# Designing a minibinder against RNA-binding protein KhpA

The target is RNA-binding protein KhpA, or possibly one domain of it, from unclassified Candidatus Dependentiae.

Target sequence: MIKDLVEYTIKKIVEEPEKVSVIETQEGKRIVLEVRVASVDVGKVIGKEGRTIKALRNMVSALSEKDSEFLLDVVEAK

Starting minibinder: SEEEEIEALEALIESAEARIEATGAEDEESEQLKKLLRFLRRQVREIKRTGDGSNLPLPRAMAEAVVEYMS

Folding the sequences together gives this model.
């Protein structure tokens, strides 16, 4: 659910939605969401002064259970 | 206008809430979706309070994502 919602949200704000993917990896009690976007879209996902990536992290935090830790990173798809 | 964008976002949130309620589901997924929609309503209230709607496209994208997830 959280992975899908992040993916759907990112696809609505980027130039190349077909290159968006979200990879979920569990590292102990931590879940890492790696958002992959086209290089032209990296800046859009980060946003001015990091405002967009911070808001995405806040959304994930609001959906997380108390004992769960989520990390959200953005990388270029290649 | 910003006012029209806020109204559209509120309508999306209301539509998503109505869809969850119509399912009658009380599972964990429904509760998490309700939490997200409450988060989005707080974002709308903050925008109205400050008059700063510069980030409206993101909460709108989040609301649209909820509707898409439920489709």
């Amino acid at each position: 659910m959280i992975k899908d919602l992040v993916e759907y949200t990112i696809k609505k704000i980027v130039e190349e939605p077909e290159k968006v993917s979200v990879i979920e990896t569990q590292e102990g009690k931590r879940i890492v969401l790696e958002v992959r976007v086209a290089s032209v879209d990296v800046g859009k996902v980060i946003g001015k002064e990091g405002r967009t990536i911070k808001a995405l992290r806040n959304m994930v935090s609001a959906l997380s259970e108390k004992d769960s830790e989520f990390l959200l990173d953005v990388v270029e798809a290649k | 206008s910003e006012e029209e964008e806020i109204e559209a976002l509120e309508a999306l949130i209301e539509s998503a809430e109505a869809r969850i309620e119509a399912t009658g589901a009380e599972d964990e997924e429904s509760e998490q979706l309700k939490k997200l929609l409450r988060f989005l309503r707080r974002q709308v209230r903050e925008i109205k309070r400050t008059g700063d709607g510069s980030n409206l496209p993101l909460p709108r994208a989040m609301a649209e994502a909820v509707v898409e997830y439920m489709s």

Every structure and binding outcome here is a computed prediction, and none has been measured.

## p.Ala61Gln and p.Tyr69Arg

With p.Ala61Gln and p.Tyr69Arg, both in helix 3, the binder may well bind less avidly than the starting design. Binder Ala61 only grazes the target, whereas Gln61 reaches target Ile13 and hydrogen-bonds to the Lys12 backbone. Binder Tyr69 lies across target Met1, Asp4, Leu5 and Tyr8, and arginine keeps only Leu5 and Tyr8. The lost ring packing perhaps outweighs the new bond. The starting design remains the current lead.

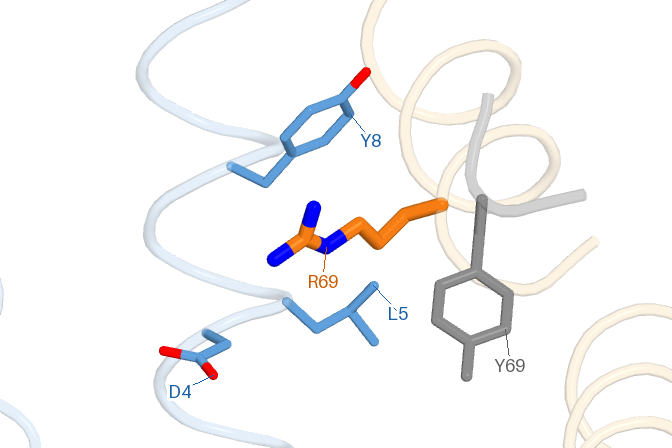
Binder p.Tyr69Arg, with the old binder overlaid on the new pose, the old side chain gray, the new orange, and target Asp4, Leu5 and Tyr8 blue. Throughout, dashed lines are the polar contacts of just the one model drawn; the text goes by what most predictions agree on, which may be fewer bonds.

## p.Leu36Ile and p.Leu58Gln

Probably, p.Leu36Ile with p.Leu58Gln leaves the binder holding far less tightly. In the current lead, Leu36 of helix 2 rests on target Met59 and Leu63, and Leu58 of helix 3 on target Thr52 and Ala55. The variant cannot be placed reliably, so I can only suspect that a polar amide or a β-branched side chain spoils this hydrophobic packing.

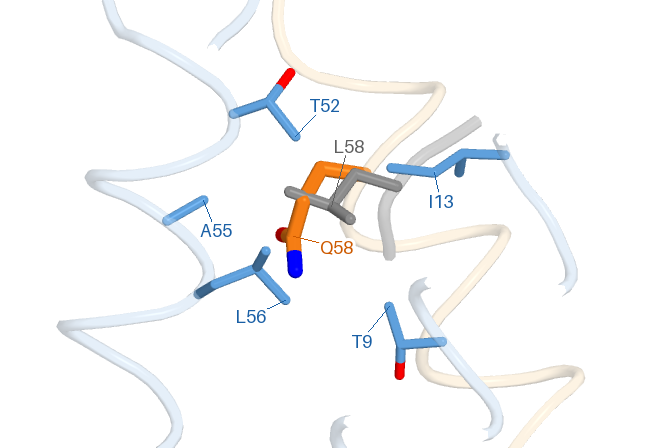
Binder p.Leu58Gln with target Ile13, Thr52, Ala55 and Leu56.

## p.Glu29Ile and p.Glu64Ser

The complex with the p.Glu29Ile and p.Glu64Ser variant is predicted to be looser than with the current lead. Binder position 29, in helix 2, still meets target Met1, and position 64, in helix 3, still meets target Lys12. The contacts leave the decline unexplained, although serine does remove a negative charge beside that lysine.

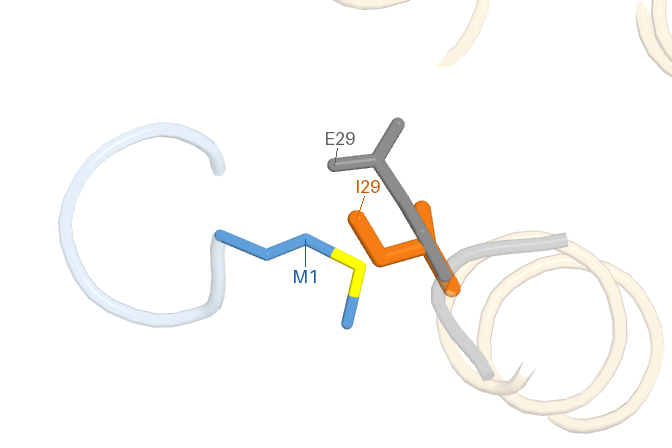
Binder p.Glu29Ile with target Met1.

## p.Glu29Lys and p.Glu64Leu

The takeaway for p.Glu29Lys with p.Glu64Leu is that predicted binding deteriorates sharply. Binder Lys29 only brushes target Met1, and Leu64 finds no stable partner. The pose shifts, bringing new helix 3 contacts but costing binder Gln32 its hydrogen bond to the backbone of target Leu63, and binder Leu33 its hold on Met1. Either replacement could drive the movement.

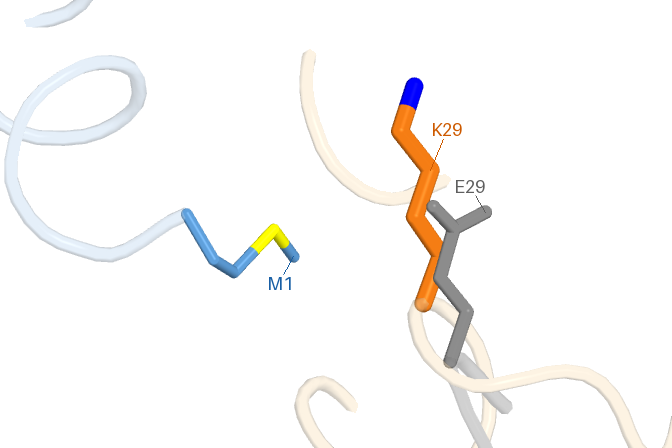
Binder p.Glu29Lys with target Met1, the old binder overlaid on the new pose.

## p.Gln32Ser and p.Ala65Leu

Due to p.Gln32Ser and p.Ala65Leu, the modelled interaction is severely undermined. In the current lead, Gln32 spans target Met1 and the Leu63 backbone, while binder Ala65 sits against target Tyr8 and Thr9. No trustworthy pose emerges for the variant. Serine may be too short for the hydrogen bond, and leucine too large where the helices meet.

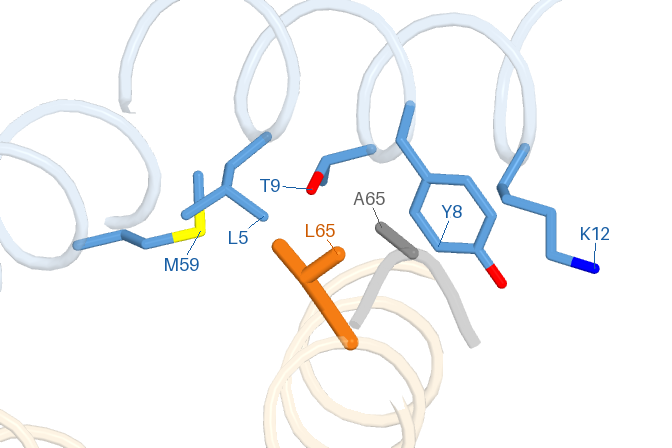
Binder p.Ala65Leu with target Leu5, Tyr8, Thr9 and Lys12.

## p.Ala61Asp and p.Tyr69Phe

With p.Ala61Asp and p.Tyr69Phe, the binder may well bind far less avidly. Phenylalanine keeps all of the tyrosine's partners, while binder Asp61 just skims target Ile13. Nearby packing rearranges, with binder Leu58 leaving target Thr52 and binder Met62 leaving target Met59. I suspect the carboxylate beside a hydrophobic residue, but cannot exclude the missing hydroxyl.

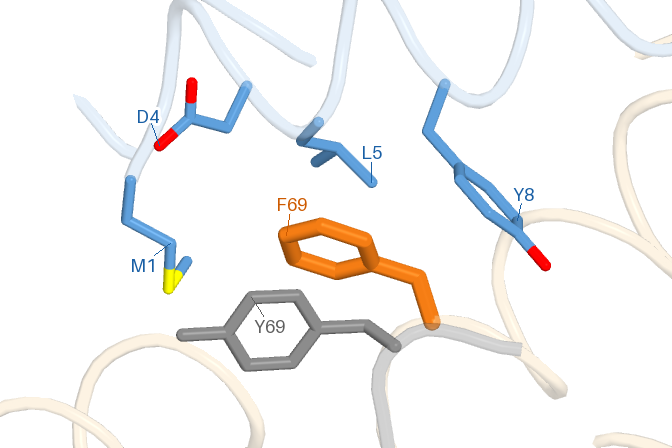
Binder p.Tyr69Phe with target Met1, Asp4, Leu5 and Tyr8, the old binder overlaid on the new pose.

## p.Val66Ile and p.Tyr69Ile

The pair p.Val66Ile and p.Tyr69Ile probably leaves the binder much less tightly bound. Binder position 66 hardly reaches target Leu5 with either side chain. Binder Ile69 keeps only Leu5, giving up target Met1, Asp4 and Tyr8, and the salt bridge to target Lys12 passes from binder Glu68 to Glu64. A compact aliphatic group seems unable to cover the ring's footprint.

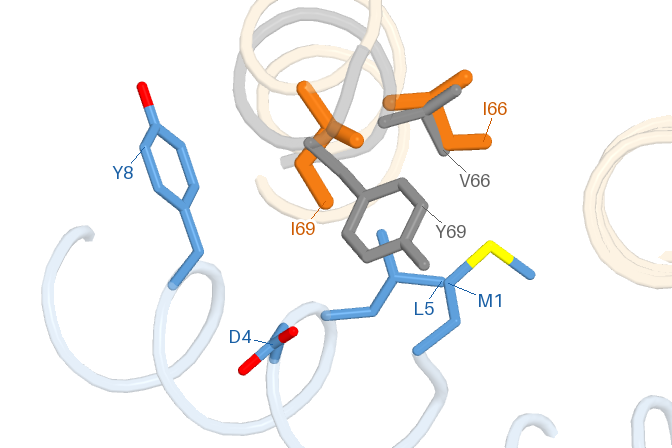
Binder p.Tyr69Ile and p.Val66Ile with target Met1, Asp4, Leu5 and Tyr8.

## p.Lys35Tyr and p.Ala65Ile

The p.Lys35Tyr and p.Ala65Ile variant is predicted to form a far weaker complex than the current lead. Binder Lys35 starts out at the fringe of target Ala62, whereas binder Ala65 is set against target Tyr8 and Thr9. Again a bulkier residue 65 comes with no dependable pose, which suggests crowding, though neither variant tests it alone.

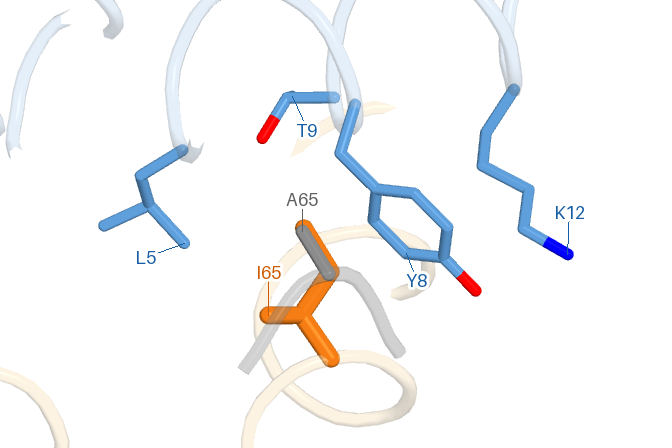
Binder p.Ala65Ile with target Leu5, Tyr8, Thr9 and Lys12.

## p.Glu28Met and p.Leu36Met

For p.Glu28Met with p.Leu36Met, computed binding holds steady. The first replacement removes a negative charge near target Glu65, leaving a faint contact. The second preserves the packing on target Met59 and Leu63, which apparently accept a flexible hydrophobic chain. Neither is carried forward.

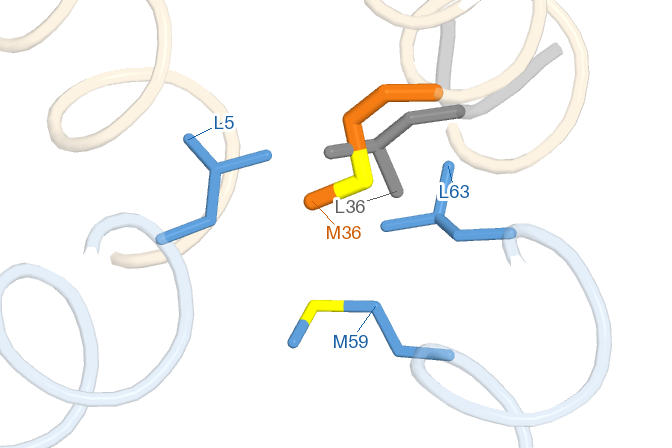
Binder p.Leu36Met with target Leu5, Met59 and Leu63.

## p.Gln32Lys and p.Asn55Met

Due to p.Gln32Lys and p.Asn55Met, the predicted interaction is reinforced. Binder Lys32 gives up the backbone hydrogen bond, but lies along target Met1 and Leu63 and forms a salt bridge with target Glu65. In helix 3, where Asn55 only skirts target Thr52 and Ala55, Met55 leans on target Arg51. Binder Lys35 also settles on target Ala62, and binder Met62 on target Ala55. Charge pairing and extra packing could both contribute, and this variant becomes the current lead.

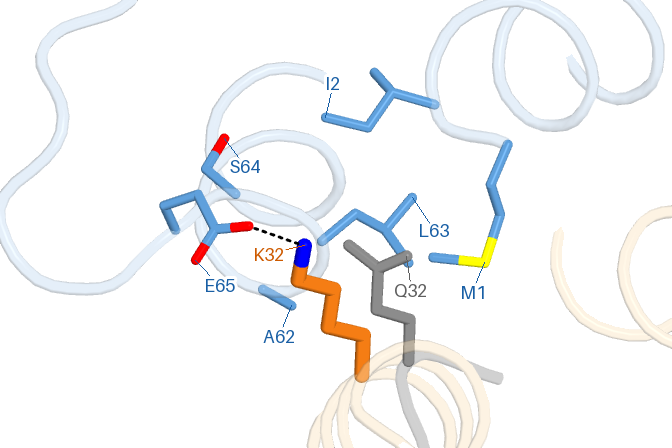
Binder p.Gln32Lys with target Met1, Leu63 and Glu65.

## p.Ala61Met and p.Met62Leu

With p.Ala61Met and p.Met62Leu, the binder may well bind much less avidly than the current lead. Binder Met61 adds target Ile13 to the alanine's contact with Lys12. Binder Leu62 keeps target Met59 but trades Ala55 and Leu56 for Thr9, and a salt bridge from binder Asp52 to target Arg51 disappears. Branched leucine may fit worse than methionine, or the bulk at 61 may displace the helix.

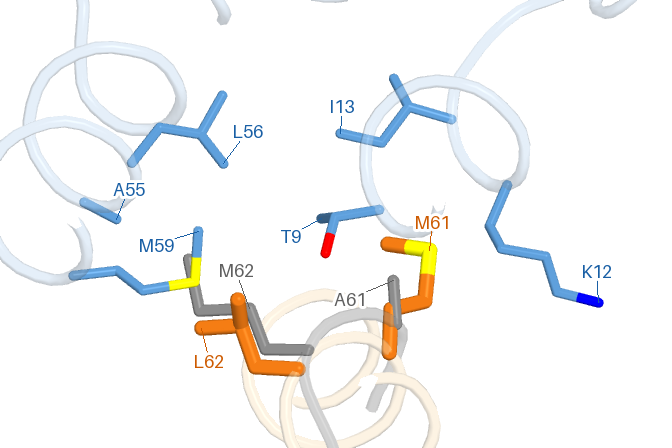
Binder p.Met62Leu and p.Ala61Met with target Thr9, Lys12, Ile13, Ala55, Leu56 and Met59.

## p.Glu2Leu and p.Glu68Ala

Probably, p.Glu2Leu with p.Glu68Ala leaves the binder holding more tightly. Binder position 2, in helix 1, has no lasting target contact either way. Binder Ala68 stays on target Tyr8 but forfeits the salt bridge to Lys12, which thus looks dispensable. Along helix 3, Leu58, Ala61 and Ala65 pick up target Ile13, Thr9 and Leu5 respectively, while other contacts go, including binder Tyr69 with target Asp4. This repacking may explain the gain, and both replacements join the current lead.

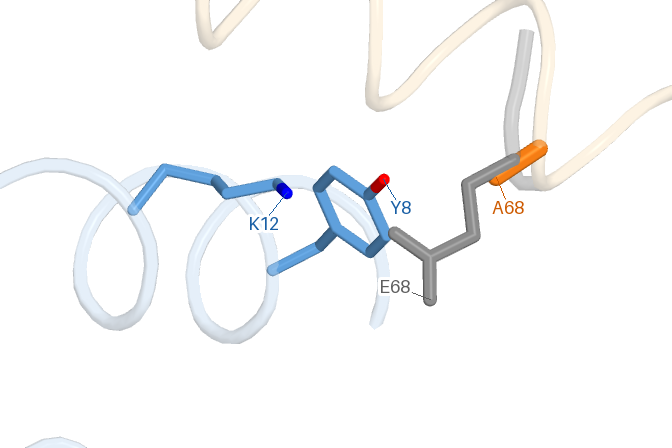
Binder p.Glu68Ala with target Tyr8 and Lys12.

## p.Glu10Leu and p.Glu28Asp

The complex with the p.Glu10Leu and p.Glu28Asp variant is expected to be about as tight as with the current lead. Binder position 10, in helix 1, makes no consistent contact before or after, and binder Asp28 still puts a negative charge near target Glu65. The current lead stays.

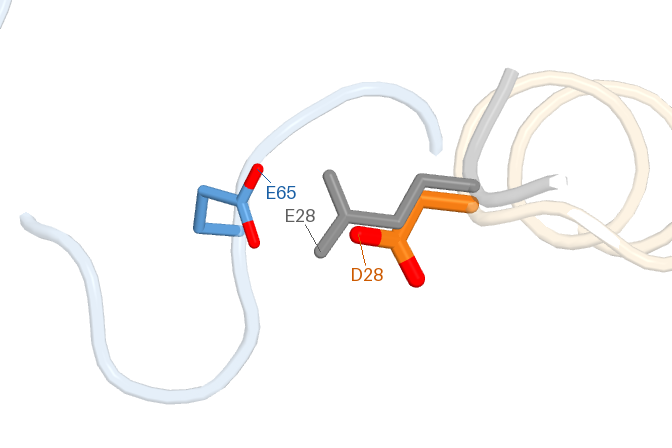
Binder p.Glu28Asp with target Glu65.

## p.Glu28Asp and p.Glu29Val

The takeaway for p.Glu28Asp with p.Glu29Val is that predicted binding holds steady. The like charge near target Glu65 persists, and binder Val29 rests on target Met1 as the glutamate does, so that contact seems not to need an acid. Neither replacement is kept.

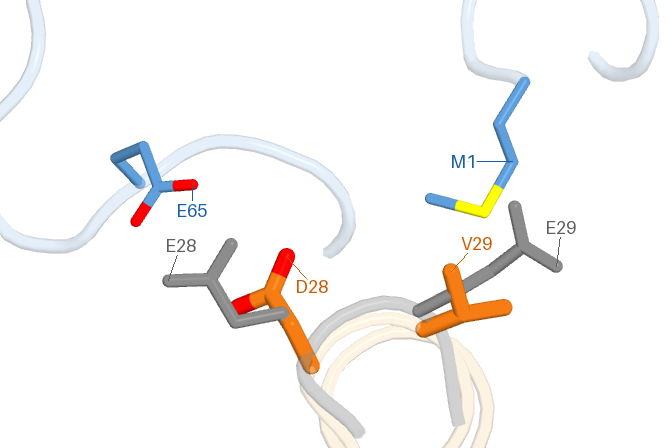
Binder p.Glu29Val and p.Glu28Asp with target Met1 and Glu65.

## p.Lys32Arg and p.Met62Tyr

Due to p.Lys32Arg and p.Met62Tyr, the modelled interaction is badly undermined. Binder Arg32 retains the lysine's contacts, salt bridge included, and adds target Ser64. Binder Tyr62 exchanges target Ala55 for Thr9, and binder Leu58 comes off target Ile13. The rigid ring looks the likelier cause, though the pairing prevents a firm assignment.

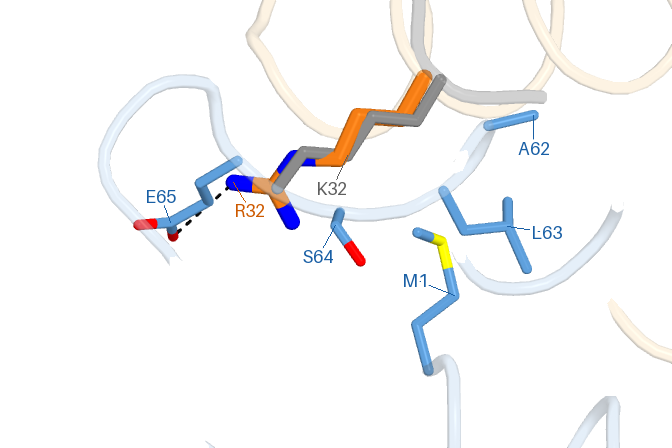
Binder p.Lys32Arg with target Met1, Leu63, Ser64 and Glu65.

## p.Glu64Ala and p.Tyr69Met

With p.Glu64Ala and p.Tyr69Met, the binder may well bind far less avidly. In the current lead, Glu64 lies against target Tyr8, which alanine scarcely reaches. Binder Met69 keeps target Leu5 but lets go of Met1. Both replacements thin the coverage of the target's N-terminal end, plausibly accounting for the drop.

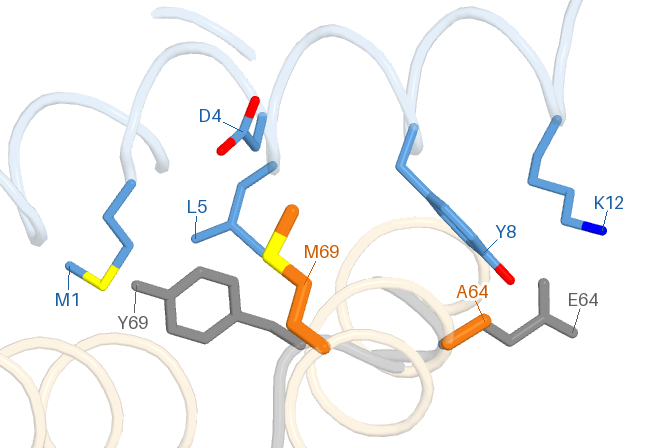
Binder p.Tyr69Met and p.Glu64Ala with target Met1, Leu5, Tyr8 and Lys12.

## p.Leu58Lys and p.Ala61Glu

Together, p.Leu58Lys and p.Ala61Glu probably leave the binder far less tightly bound. In the current lead, Leu58 bridges target Ile13 and Thr52, and Ala61 fits against target Thr9 and Lys12. The variant yields no credible pose. Burying charges here would presumably cost more than any attraction to Lys12 repays.

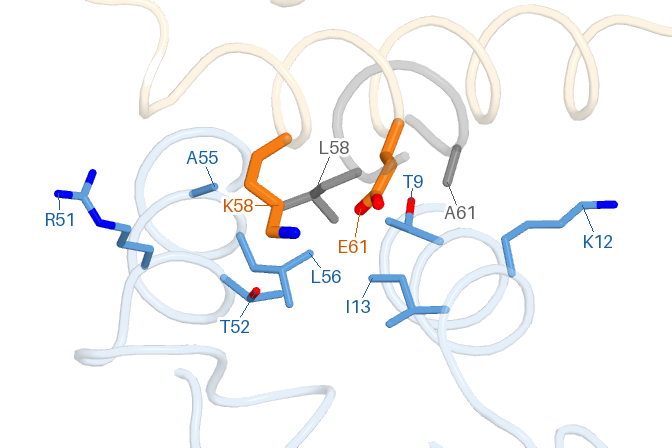
Binder p.Leu58Lys and p.Ala61Glu with target Thr9, Lys12, Ile13 and Thr52.

## p.Glu29Val and p.Pro59Phe

The p.Glu29Val and p.Pro59Phe variant is predicted to form a tighter complex than the current lead. Binder Val29 keeps the contact with target Met1. Binder Pro59 has no regular partner and Phe59 only grazes target Ala55, so contacts explain little. Since Val29 also appears in a neutral variant, I suspect that removing proline steadies helix 3, but that replacement is never tested alone. Both are carried forward.

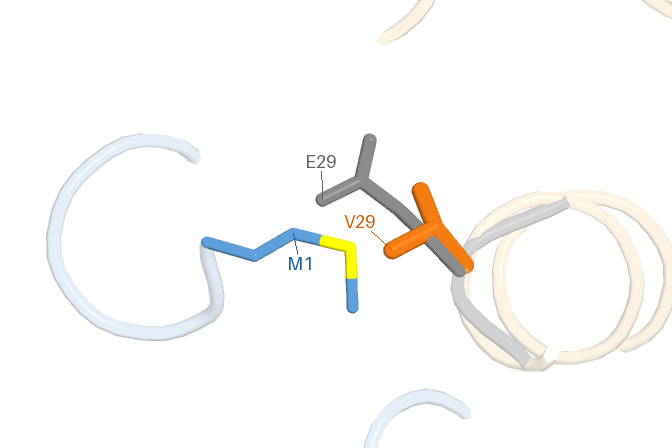
Binder p.Glu29Val with target Met1.

## p.Glu64Asp and p.Ala65Gln

For p.Glu64Asp with p.Ala65Gln, computed binding deteriorates steeply. The shorter binder Asp64 nearly loses target Tyr8. Binder Gln65 still meets target Leu5 and Tyr8, but binder Lys35, Leu36 and Ala68 lift off target Ala62, Leu63 and Tyr8 respectively. The larger residue 65 may be wedging the surfaces apart, and the current lead stands.

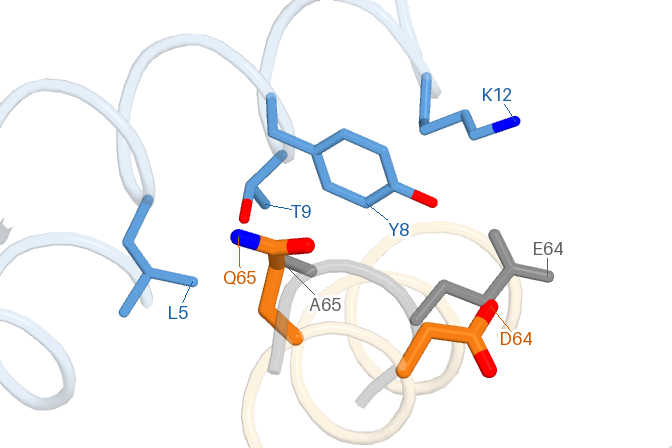
Binder p.Ala65Gln and p.Glu64Asp with target Leu5, Tyr8, Thr9 and Lys12.

## The final design

The best design carries p.Glu2Leu, p.Glu29Val, p.Gln32Lys, p.Asn55Met, p.Pro59Phe and p.Glu68Ala. It is predicted to bind far better than the starting design, and its interface is modelled with confidence.

Final sequence: SLEEEIEALEALIESAEARIEATGAEDEVSEKLKKLLRFLRRQVREIKRTGDGSMLPLFRAMAEAVVAYMS

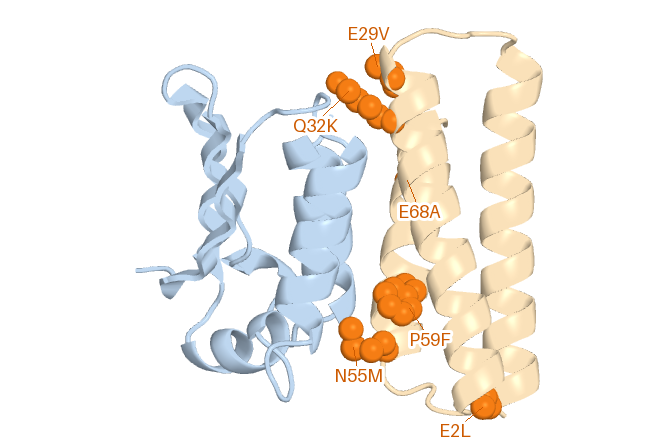
The whole final complex, with the target pale blue, the binder pale orange and the side chains that differ from the start as orange spheres.

## What KhpA wants from a binder

The predictions favor a closely fitted, largely hydrophobic face on binder helices 2 and 3. Because the replacements all come in pairs, preferences at single positions are inferences.

On helix 3, they favor hydrophobic Leu58 against target Ile13 and Thr52, flexible Met62 against target Ala55, Leu56 and Met59, and tyrosine at 69 over target Met1 and Leu5. Binder positions 61 and 65 do best as small alanines against the target's N-terminal helix. Binder Glu64 is worth keeping, since every variant replacing it fares worse, whereas position 68 can do without its salt bridge.

On helix 2, they favor leucine or methionine at 36 against target Met59 and Leu63, and lysine at 32 to pair with target Glu65. Elsewhere, binder Asp52 and Met55 engage target Arg51. Binder position 28 is tolerant, 29 accepts valine, and 59 accepts phenylalanine.

The changes to avoid in the binder are polar or charged residues at 58, anything larger than alanine at 61 or 65, branched or aromatic residues at 62, and loss of Tyr69.